Designing a nanobody against a Providencia fimbrial protein

The target, a fimbrial protein from Providencia: MNQNIRYATYVFAIALLFFSTKSMSYDAIFNITGRVSANTCSVQSAKTFNVNLGDNIIGWSGFGSGINTKSKKVDWRIDFNCDKDATIYFNFRGNNSSRDRELLMLSPLPGSAKGVGIKTELDFGTSSVTIGFYSSILASYSGVEGKRTLILRSYYVQTDSVVTPGIANASMDIDVTYQ

The starting nanobody, numbered sequentially along its chain: QVQLVESGGGLVQAGGSLRLSCAASGNVSNIYSMGWYRQTPGSQRELVATIQNISGSSAGNTNYVDSVKGRFTISGDNAKNTVYLQMSSLKPEDTAVYYCNLQAYDLRLRKINEYWGQGTQVTVSS

Backbone model:
């Protein structure tokens, strides 16, 4: 089984807890919850885990230079198995911008950064598709048993001309259903 | 429509090497993932290796079953819609039919579709 992917995810999260003293940066915890109906596919990843986008902001110059400025992109994954033919629906739910259904807003807590949000994409190399909230991405898998992986790529994007530094946390839910 | 053609299988001595190739033909675009599975008689087909984003893949975009880590390397050539599996330090337990797998994203349907090759035999003798 692919235990190394799970350990790498947990080790990455644990290592980030030791980065406590950065002067111009903030750590971000991006909580992702998967829910799966137990018919033909099961989620093999943790149902909740953290995707750390904070280190990418720290190392990236030009953030604050204009709307649509983007941070370094971070890959993360959901592993699942299917044992029967299935069409799977991936539906992303979260607090998206009223002006942009692809833009996840940061948690509206005191001390949160302002003027940035999060986008998530599927990447095909020379092209990509940005995930829209409250719309489904579908996948059809044959009943050949074995791990399948949904690899997602997330990044901060500047939404306002002025960026206020702060905590840049957000969360979303990913519903994995099938028929 | 999409067809996967595997090549490079055969008979090899333990400790030897083989390189599998899988080319996607037909009108295929937006390849999300390619990979290799293997199967022995009486067993279920199992994952060997996958690569996502074959044109710009990195170590983070590959996945391997533990039994092949350090011995097998998956790579891609997006210009040819082709994935390769370099197999080294082969063992008799690597003997199986190896199947190519492809997942492609259909923009109109917003859907990942999965395709399989017919398989290529790899036999590792002691």
């Amino acid at each position: 089984m692919n235990q190394n992917i799970r350990y790498a995810t947990y080790v990455f999260a644990i290592a980030l807890l030791f980065f406590s003293t950065k002067s111009m940066s903030y750590d971000a915890i991006f909580n992702i919850t998967g829910r799966v109906s137990a018919n033909t596919c099961s989620v093999q990843s943790a149902k909740t885990f953290n995707v750390n986008l904070g280190d990418n902001i720290i190392g990236w110059s030009g953030f604050g230079s204009g709307i649509n400025t983007k941070s370094k992109k971070v890959d993360w994954r959901i592993d699942f198995n299917c044992d029967k033919d299935a069409t799977i629906y991936f539906n992303f739910r979260g607090n998206n911008s009223s002006r942009d259904r692809e833009l996840l807003m940061l948690s509206p807590l005191p001390g949160s950064a302002k003027g940035v949000g999060i986008k998530t994409e599927l990447d095909f190399g020379t092209s990509s598709v940005t995930i829209g909230f409250y719309s489904s991405i579908l996948a059809s898998y044959s009943g050949v048993e074995g791990k399948r992986t949904l690899i997602l790529r997330s990044y901060y994007v500047q939404t306002d001309s002025v960026v206020t530094p702060g905590i840049a946390n957000a969360s979303m839910d990913i519903d994995v259903t099938y028929q | 429509q999409v067809q996967l053609v595997e090549s490079g299988g055969g008979l090899v001595q333990a400790g030897g090497s083989l390189r599998l190739s899988c080319a996607a033909s037909g009108n295929v675009s937006n390849i999300y993932s390619m990979g290799w599975y293997r199967q022995t008689p009486g067993s279920q087909r199992e994952l060997v290796a996958t690569i996502q984003n074959i044109s710009g893949s990195s170590a983070g975009n590959t996945n391997y079953v533990d039994s092949v880590k350090g011995r097998f390397t998956i790579s891609g050539d997006n210009a040819k819609n082709t994935v390769y599996l370099q197999m080294s330090s082969l063992k008799p337990e690597d003997t199986a039919v190896y199947y190519c797998n492809l997942q492609a994203y259909d923009l109109r349907l917003r859907k990942i579709n999965e395709y399989w090759g017919q398989g290529t035999q790899v036999t590792v003798s002691s």

Every structure and binding outcome here is a computer prediction, and none comes from measurement.

1. Problem: Can you tell me, please, whether binding gets worse or better with Y105F in the nanobody's CDR3? Solution: Better, by prediction. The binder's Y105 rests against target L122, F124 and V129, and phenylalanine keeps these partners while adding I137. Shedding the polar hydroxyl probably suits this hydrophobic patch. Elsewhere, binder R45 gains a backbone hydrogen bond with target E145, and binder R110 settles against target I137. This variant becomes the best design so far, on which further changes are built and judged.

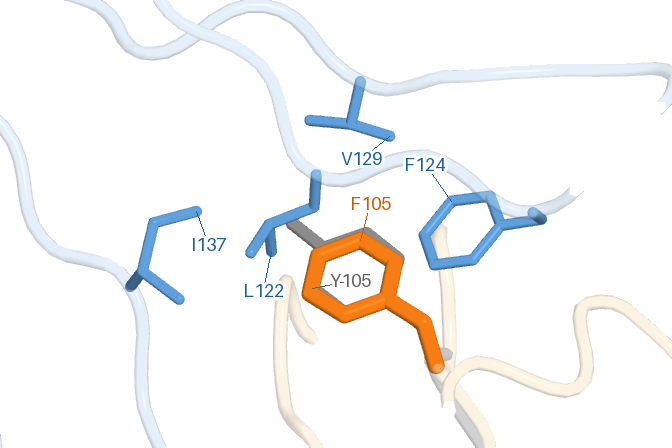
Y105F beside target L122, F124, V129 and I137, with the old side chain gray, the new one orange and target residues blue. The close-ups each come from a single predicted structure, whose polar contacts are dashed; only those that persist from model to model count as bonds in the text.

2. Problem: I112L, in CDR3, would impair recognition of the target. True? Solution: True, recognition is predicted to suffer. Both residues form backbone hydrogen bonds with target L138 and S140 and lie against A139, so local contacts do not explain the result. Farther away, binder W116 gains a hydrogen bond to target S142, but the newly gained R45 and R110 contacts disappear, and binder L47 leaves target K147. I112 stays.

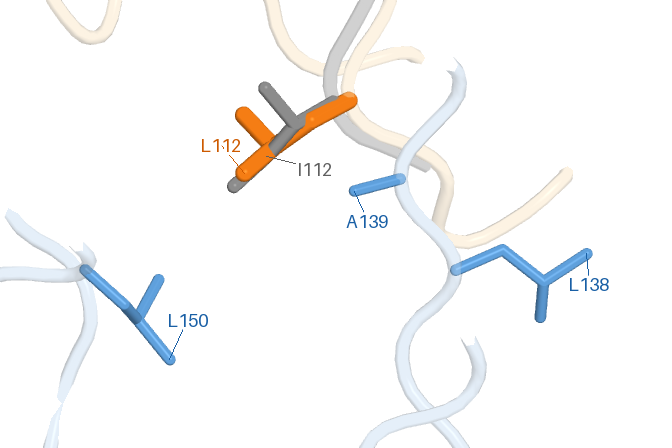
I112L with target L138, A139 and L150.

3. Problem: What would you expect Y32S, in CDR1, to do to binding strength, if anything? Solution: It is predicted to weaken it greatly. The binder's Y32 nestles among target L122, F124, L150 and I151 and hydrogen-bonds to the I151 backbone. With serine, the nanobody cannot be placed reliably on the target. Serine keeps a hydroxyl but probably lacks both the reach and the nonpolar surface of the ring.

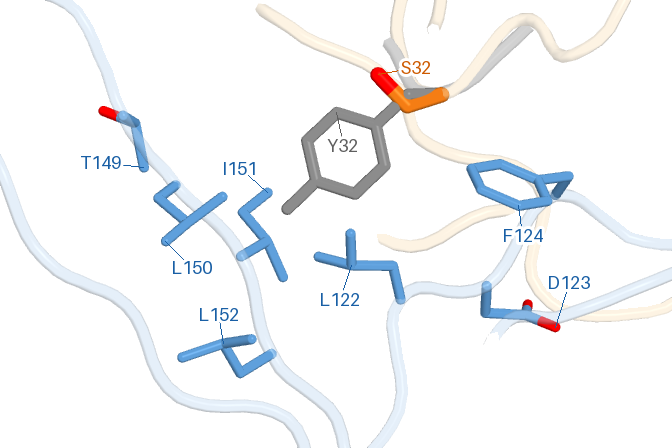
Y32S, overlaid on the earlier pose, among target L122, F124, L150 and I151.

4. Problem: Could you say whether N53R in CDR2, together with Q103E in CDR3, is favourable for binding? Solution: No, the prediction is strongly unfavourable. Beforehand, binder N53 hydrogen-bonds to target D123 and sits against G125, while binder Q103 grazes target Y141. Afterwards, no trustworthy complex emerges. Arginine might be too long here despite the nearby negative charge, but this pair cannot tell us which change is responsible.

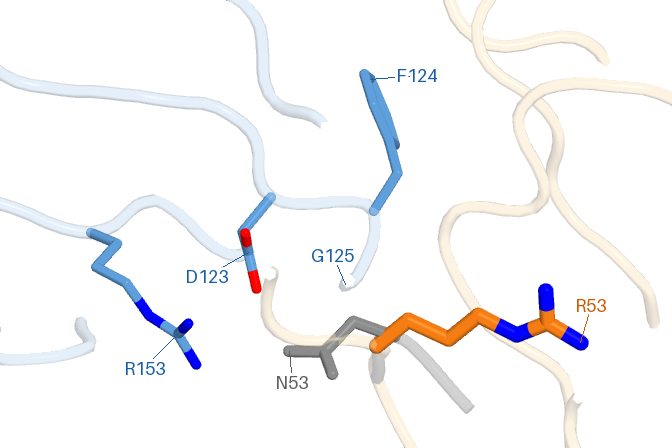
N53R, overlaid on the earlier pose, near target D123, G125 and R153.

5. Problem: Does binding get worse or better with S55H in CDR2 and F105I in CDR3? Solution: Far worse, as modelled. Binder S55 hydrogen-bonds to the backbone of target F124, whereas histidine finds no lasting partner. Isoleucine at 105 keeps target F124 but gives up L122, V129 and I137, suggesting that it covers the patch less well than a ring. Binder N30, R45 and L47 also lose contacts. Either change could drive the decline.

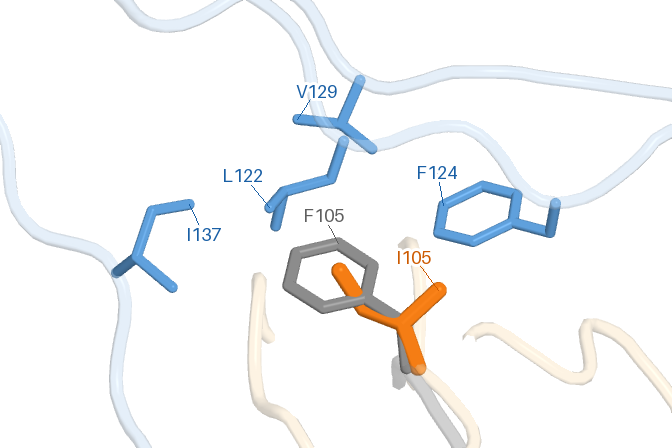
F105I with target L122, F124, V129 and I137.

6. Problem: L107Y, in CDR3, would impair recognition. True? Solution: True, the computed binding is weaker. Binder L107 only brushes target V129, while tyrosine hydrogen-bonds to target R93 and leans on R93 and Y134. However, the nanobody shifts, and its N30, R45 and L47 lose contacts with target S127, E145 and K147, respectively. The new interactions seem to cost more than they return.

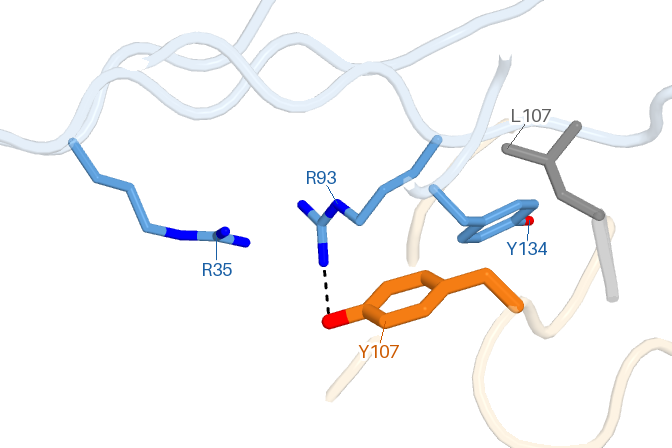
L107Y near target R35, R93 and Y134, with the old binder overlaid on the new pose.

7. Problem: Kindly say what you would expect from I54G in CDR2 combined with I112L. Solution: Much weaker predicted binding. Binder I54 has no consistent target contact, and I112 pairs with the target strand at L138 and S140. The variant yields no dependable bound arrangement. The drop exceeds that of I112L alone, so glycine may add harm by loosening CDR2.

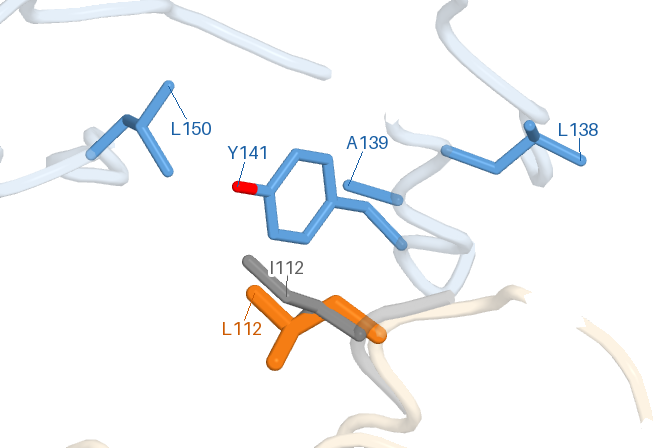
I112L, overlaid on the earlier pose, beside target L138, A139, Y141 and L150.

8. Problem: Is N53R together with I112L favourable for binding? Solution: No, it is predicted to be very unfavourable. The changes alter the binder's hydrogen-bond partners for target D123 and for target L138 and S140, and the nanobody's placement becomes uncertain. Since I112L alone does less damage, suspicion falls on the arginine, although its effect is not tested alone.

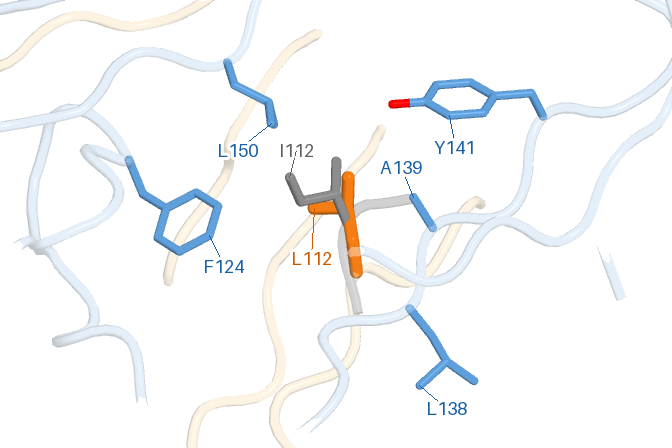
I112L with target F124, L138, A139, Y141 and L150.

9. Problem: Can you tell me whether binding gets worse or better with Y32W in CDR1? Solution: Much worse, according to the prediction, with no credible docking. Tryptophan is aromatic too, but it is bulkier and lacks the hydroxyl that tyrosine can offer the backbone of target I151. Taken with Y32S, this suggests that the space by target L122, F124 and L150 closely matches tyrosine.

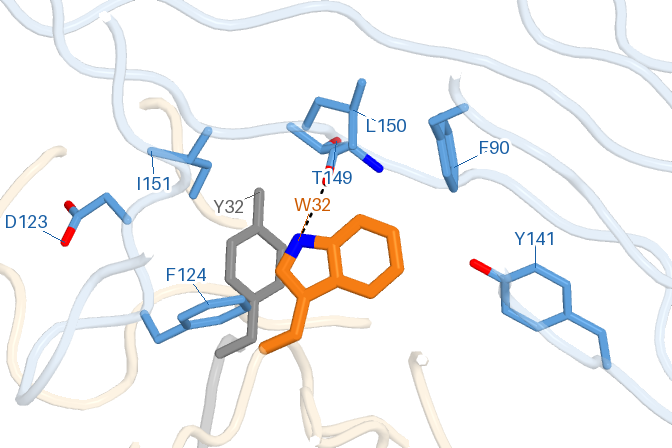
Y32W among target F124, Y141, L150 and I151.

10. Problem: N53D, in CDR2, would impair recognition. True? Solution: True, weaker binding is predicted. The binder's asparagine can donate a hydrogen bond to target D123. Aspartate has nearly the same shape, but it loses that bond and brings a negative charge close to D123, so repulsion is a likely cause. Binder R45 and L47 also lose their holds on target E145 and K147.

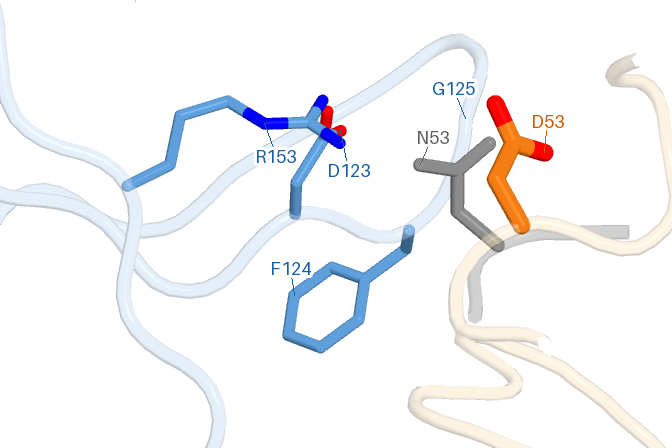
N53D with target D123, F124, G125 and R153.

11. Problem: What would you expect N30L, in CDR1, to do to binding strength? Solution: Weaken it sharply, by prediction. Binder N30 lies against target F124 and hydrogen-bonds to S127, and with leucine no reliable complex is found. Leucine might suit the phenylalanine, but its side chain cannot form hydrogen bonds, which suggests that the polar link matters.

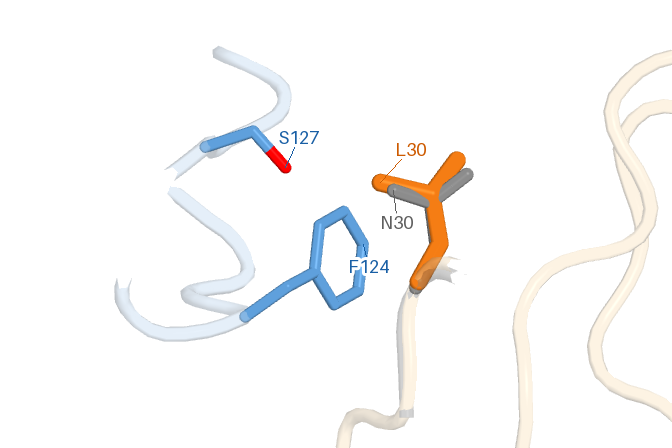
N30L, overlaid on the earlier pose, beside target F124 and S127.

12. Problem: Could you say whether R110I, in CDR3, is a favourable change? Solution: No, predicted binding falls steeply. Binder R110 hydrogen-bonds to the backbone of target S136, rests on I137 and pairs backbone to backbone with L138. Isoleucine leaves the binding position unresolved. This shorter, branched side chain cannot replace arginine's polar tip and may also disturb the backbone pairing.

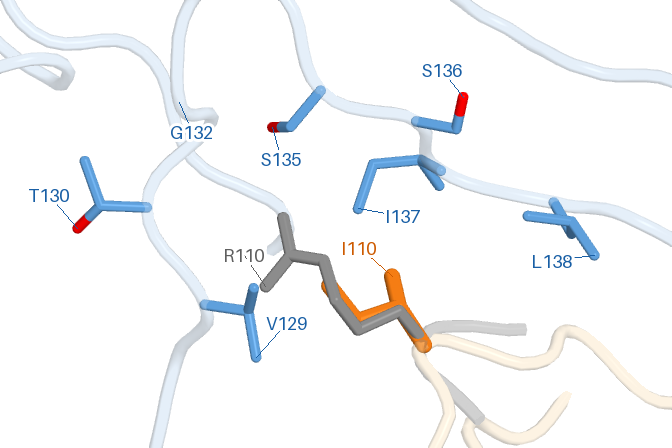
R110I, overlaid on the earlier pose, near target S135, S136, I137 and L138.

13. Problem: Does binding get worse or better with N53L in CDR2 and I112F in CDR3? Solution: Far worse, as computed. Leucine loses the hydrogen bond to target D123 and merely skims that region. Phenylalanine reaches target F124, I137 and L150 as well as A139, but forfeits the backbone bond to S140. The nanobody moves, and its Y32 parts from target L122 and L150. The new ring may crowd the patch, though the two effects cannot be separated.

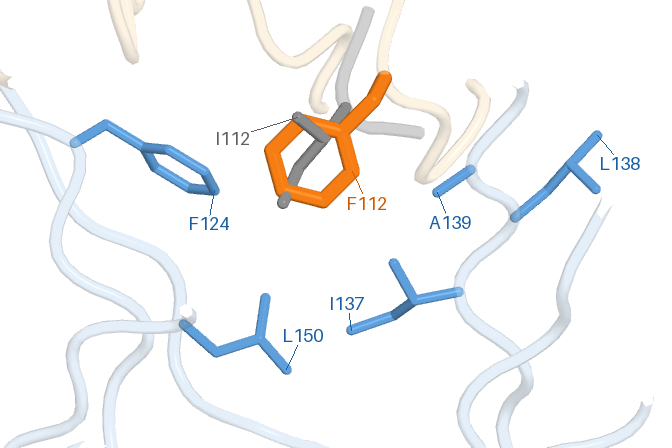
I112F among target F124, I137, A139 and L150.

14. Problem: N30S in CDR1 with E114R in CDR3 would impair recognition. True? Solution: True, and the predicted loss is large. Binder N30 normally contacts target F124 and S127, while binder E114 lies on target Y141, hydrogen-bonds to S142 and forms a salt bridge with R148. The variant has no convincing bound structure. Arginine would plausibly repel target R148, but the shorter serine may contribute too.

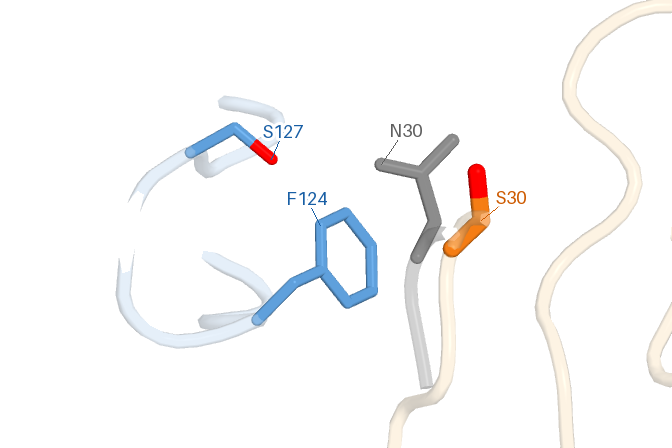
N30S, overlaid on the earlier pose, beside target F124 and S127.

15. Problem: Kindly say what you would expect Q52Y in CDR2 and Q103E in CDR3 to do to binding. Solution: They are predicted to strengthen it. Binder Q52 rests only on target I151, whereas tyrosine also lies along T149 and hydrogen-bonds to its backbone. Glutamate at 103 turns a glancing contact with target Y141 into close packing and a hydrogen bond, plausibly because a carboxylate readily accepts one from a tyrosine hydroxyl. Binder N63 also gains contacts with target K147 and T149. Neither change can claim sole credit, and both join Y105F in the best design so far.

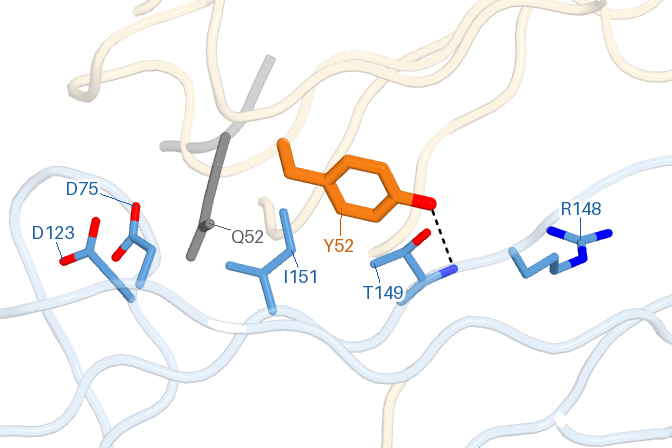
Q52Y near target D75, T149 and I151.

16. Problem: With Y52 and E103 now in the binder, is I112L a favourable change? Solution: No, it is again predicted to be unfavourable. Leucine preserves the backbone bonds to target L138 and S140 and the contact with A139, so the contacts offer no explanation. Isoleucine's greater preference for extended strands is one possible reason.

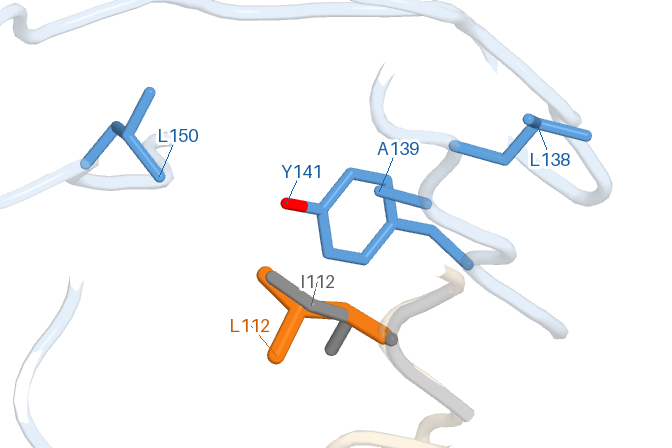
I112L with target L138, A139, Y141 and L150.

17. Problem: Does binding get worse or better with S55E in CDR2 and R110L in CDR3? Solution: Much worse, by prediction. Binder S55 lightly touches target D123 and G125, and R110 holds the target strand from S136 to L138. The variant cannot be docked with any certainty. Glutamate may repel D123, and leucine, like isoleucine earlier, removes arginine's polar tip, but their shares are unknown.

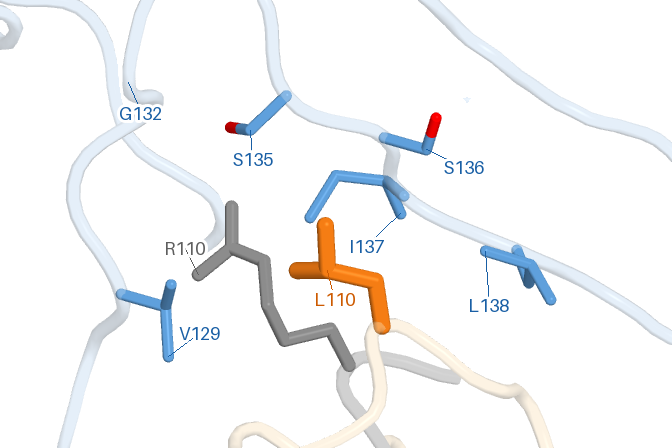
R110L, overlaid on the earlier pose, near target S135, S136, I137 and L138.

The best design overall carries Q52Y, Q103E and Y105F and is predicted to bind far better than the starting nanobody, with a confidently modelled interface.

Its sequence: QVQLVESGGGLVQAGGSLRLSCAASGNVSNIYSMGWYRQTPGSQRELVATIYNISGSSAGNTNYVDSVKGRFTISGDNAKNTVYLQMSSLKPEDTAVYYCNLEAFDLRLRKINEYWGQGTQVTVSS

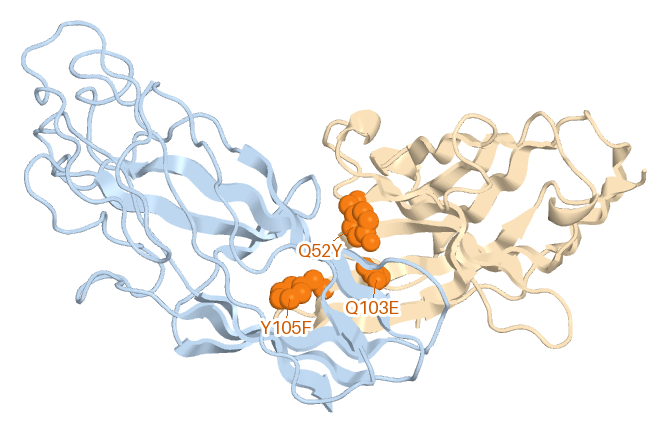
The whole final complex, with the target pale blue, the binder pale orange and side chains that differ from the start as orange spheres.

The predictions favour a binder that covers the target's hydrophobic patch around L122 and F124 with well-fitted rings. At binder position 32 that means tyrosine, which also bonds to the backbone of target I151, and at 105 it means phenylalanine. Along the target strand from S136 to S140, they favour backbone pairing with CDR3, with arginine at binder position 110 and isoleucine at 112.

Around this core, they favour matched polar partners: binder N30 for target S127, binder N53 for target D123, and binder E114 for target S142 and R148. Binder Y52 and E103, favoured as a pair, extend the interface to target T149 and tighten it at Y141.

The predictions argue against a much smaller or larger residue at binder position 32, an acid at 53, aliphatic replacements at 30 or 110, and even the conservative leucine at 112. They also caution against added bulk, such as tyrosine at 107, that gains new contacts while moving the nanobody away from established ones.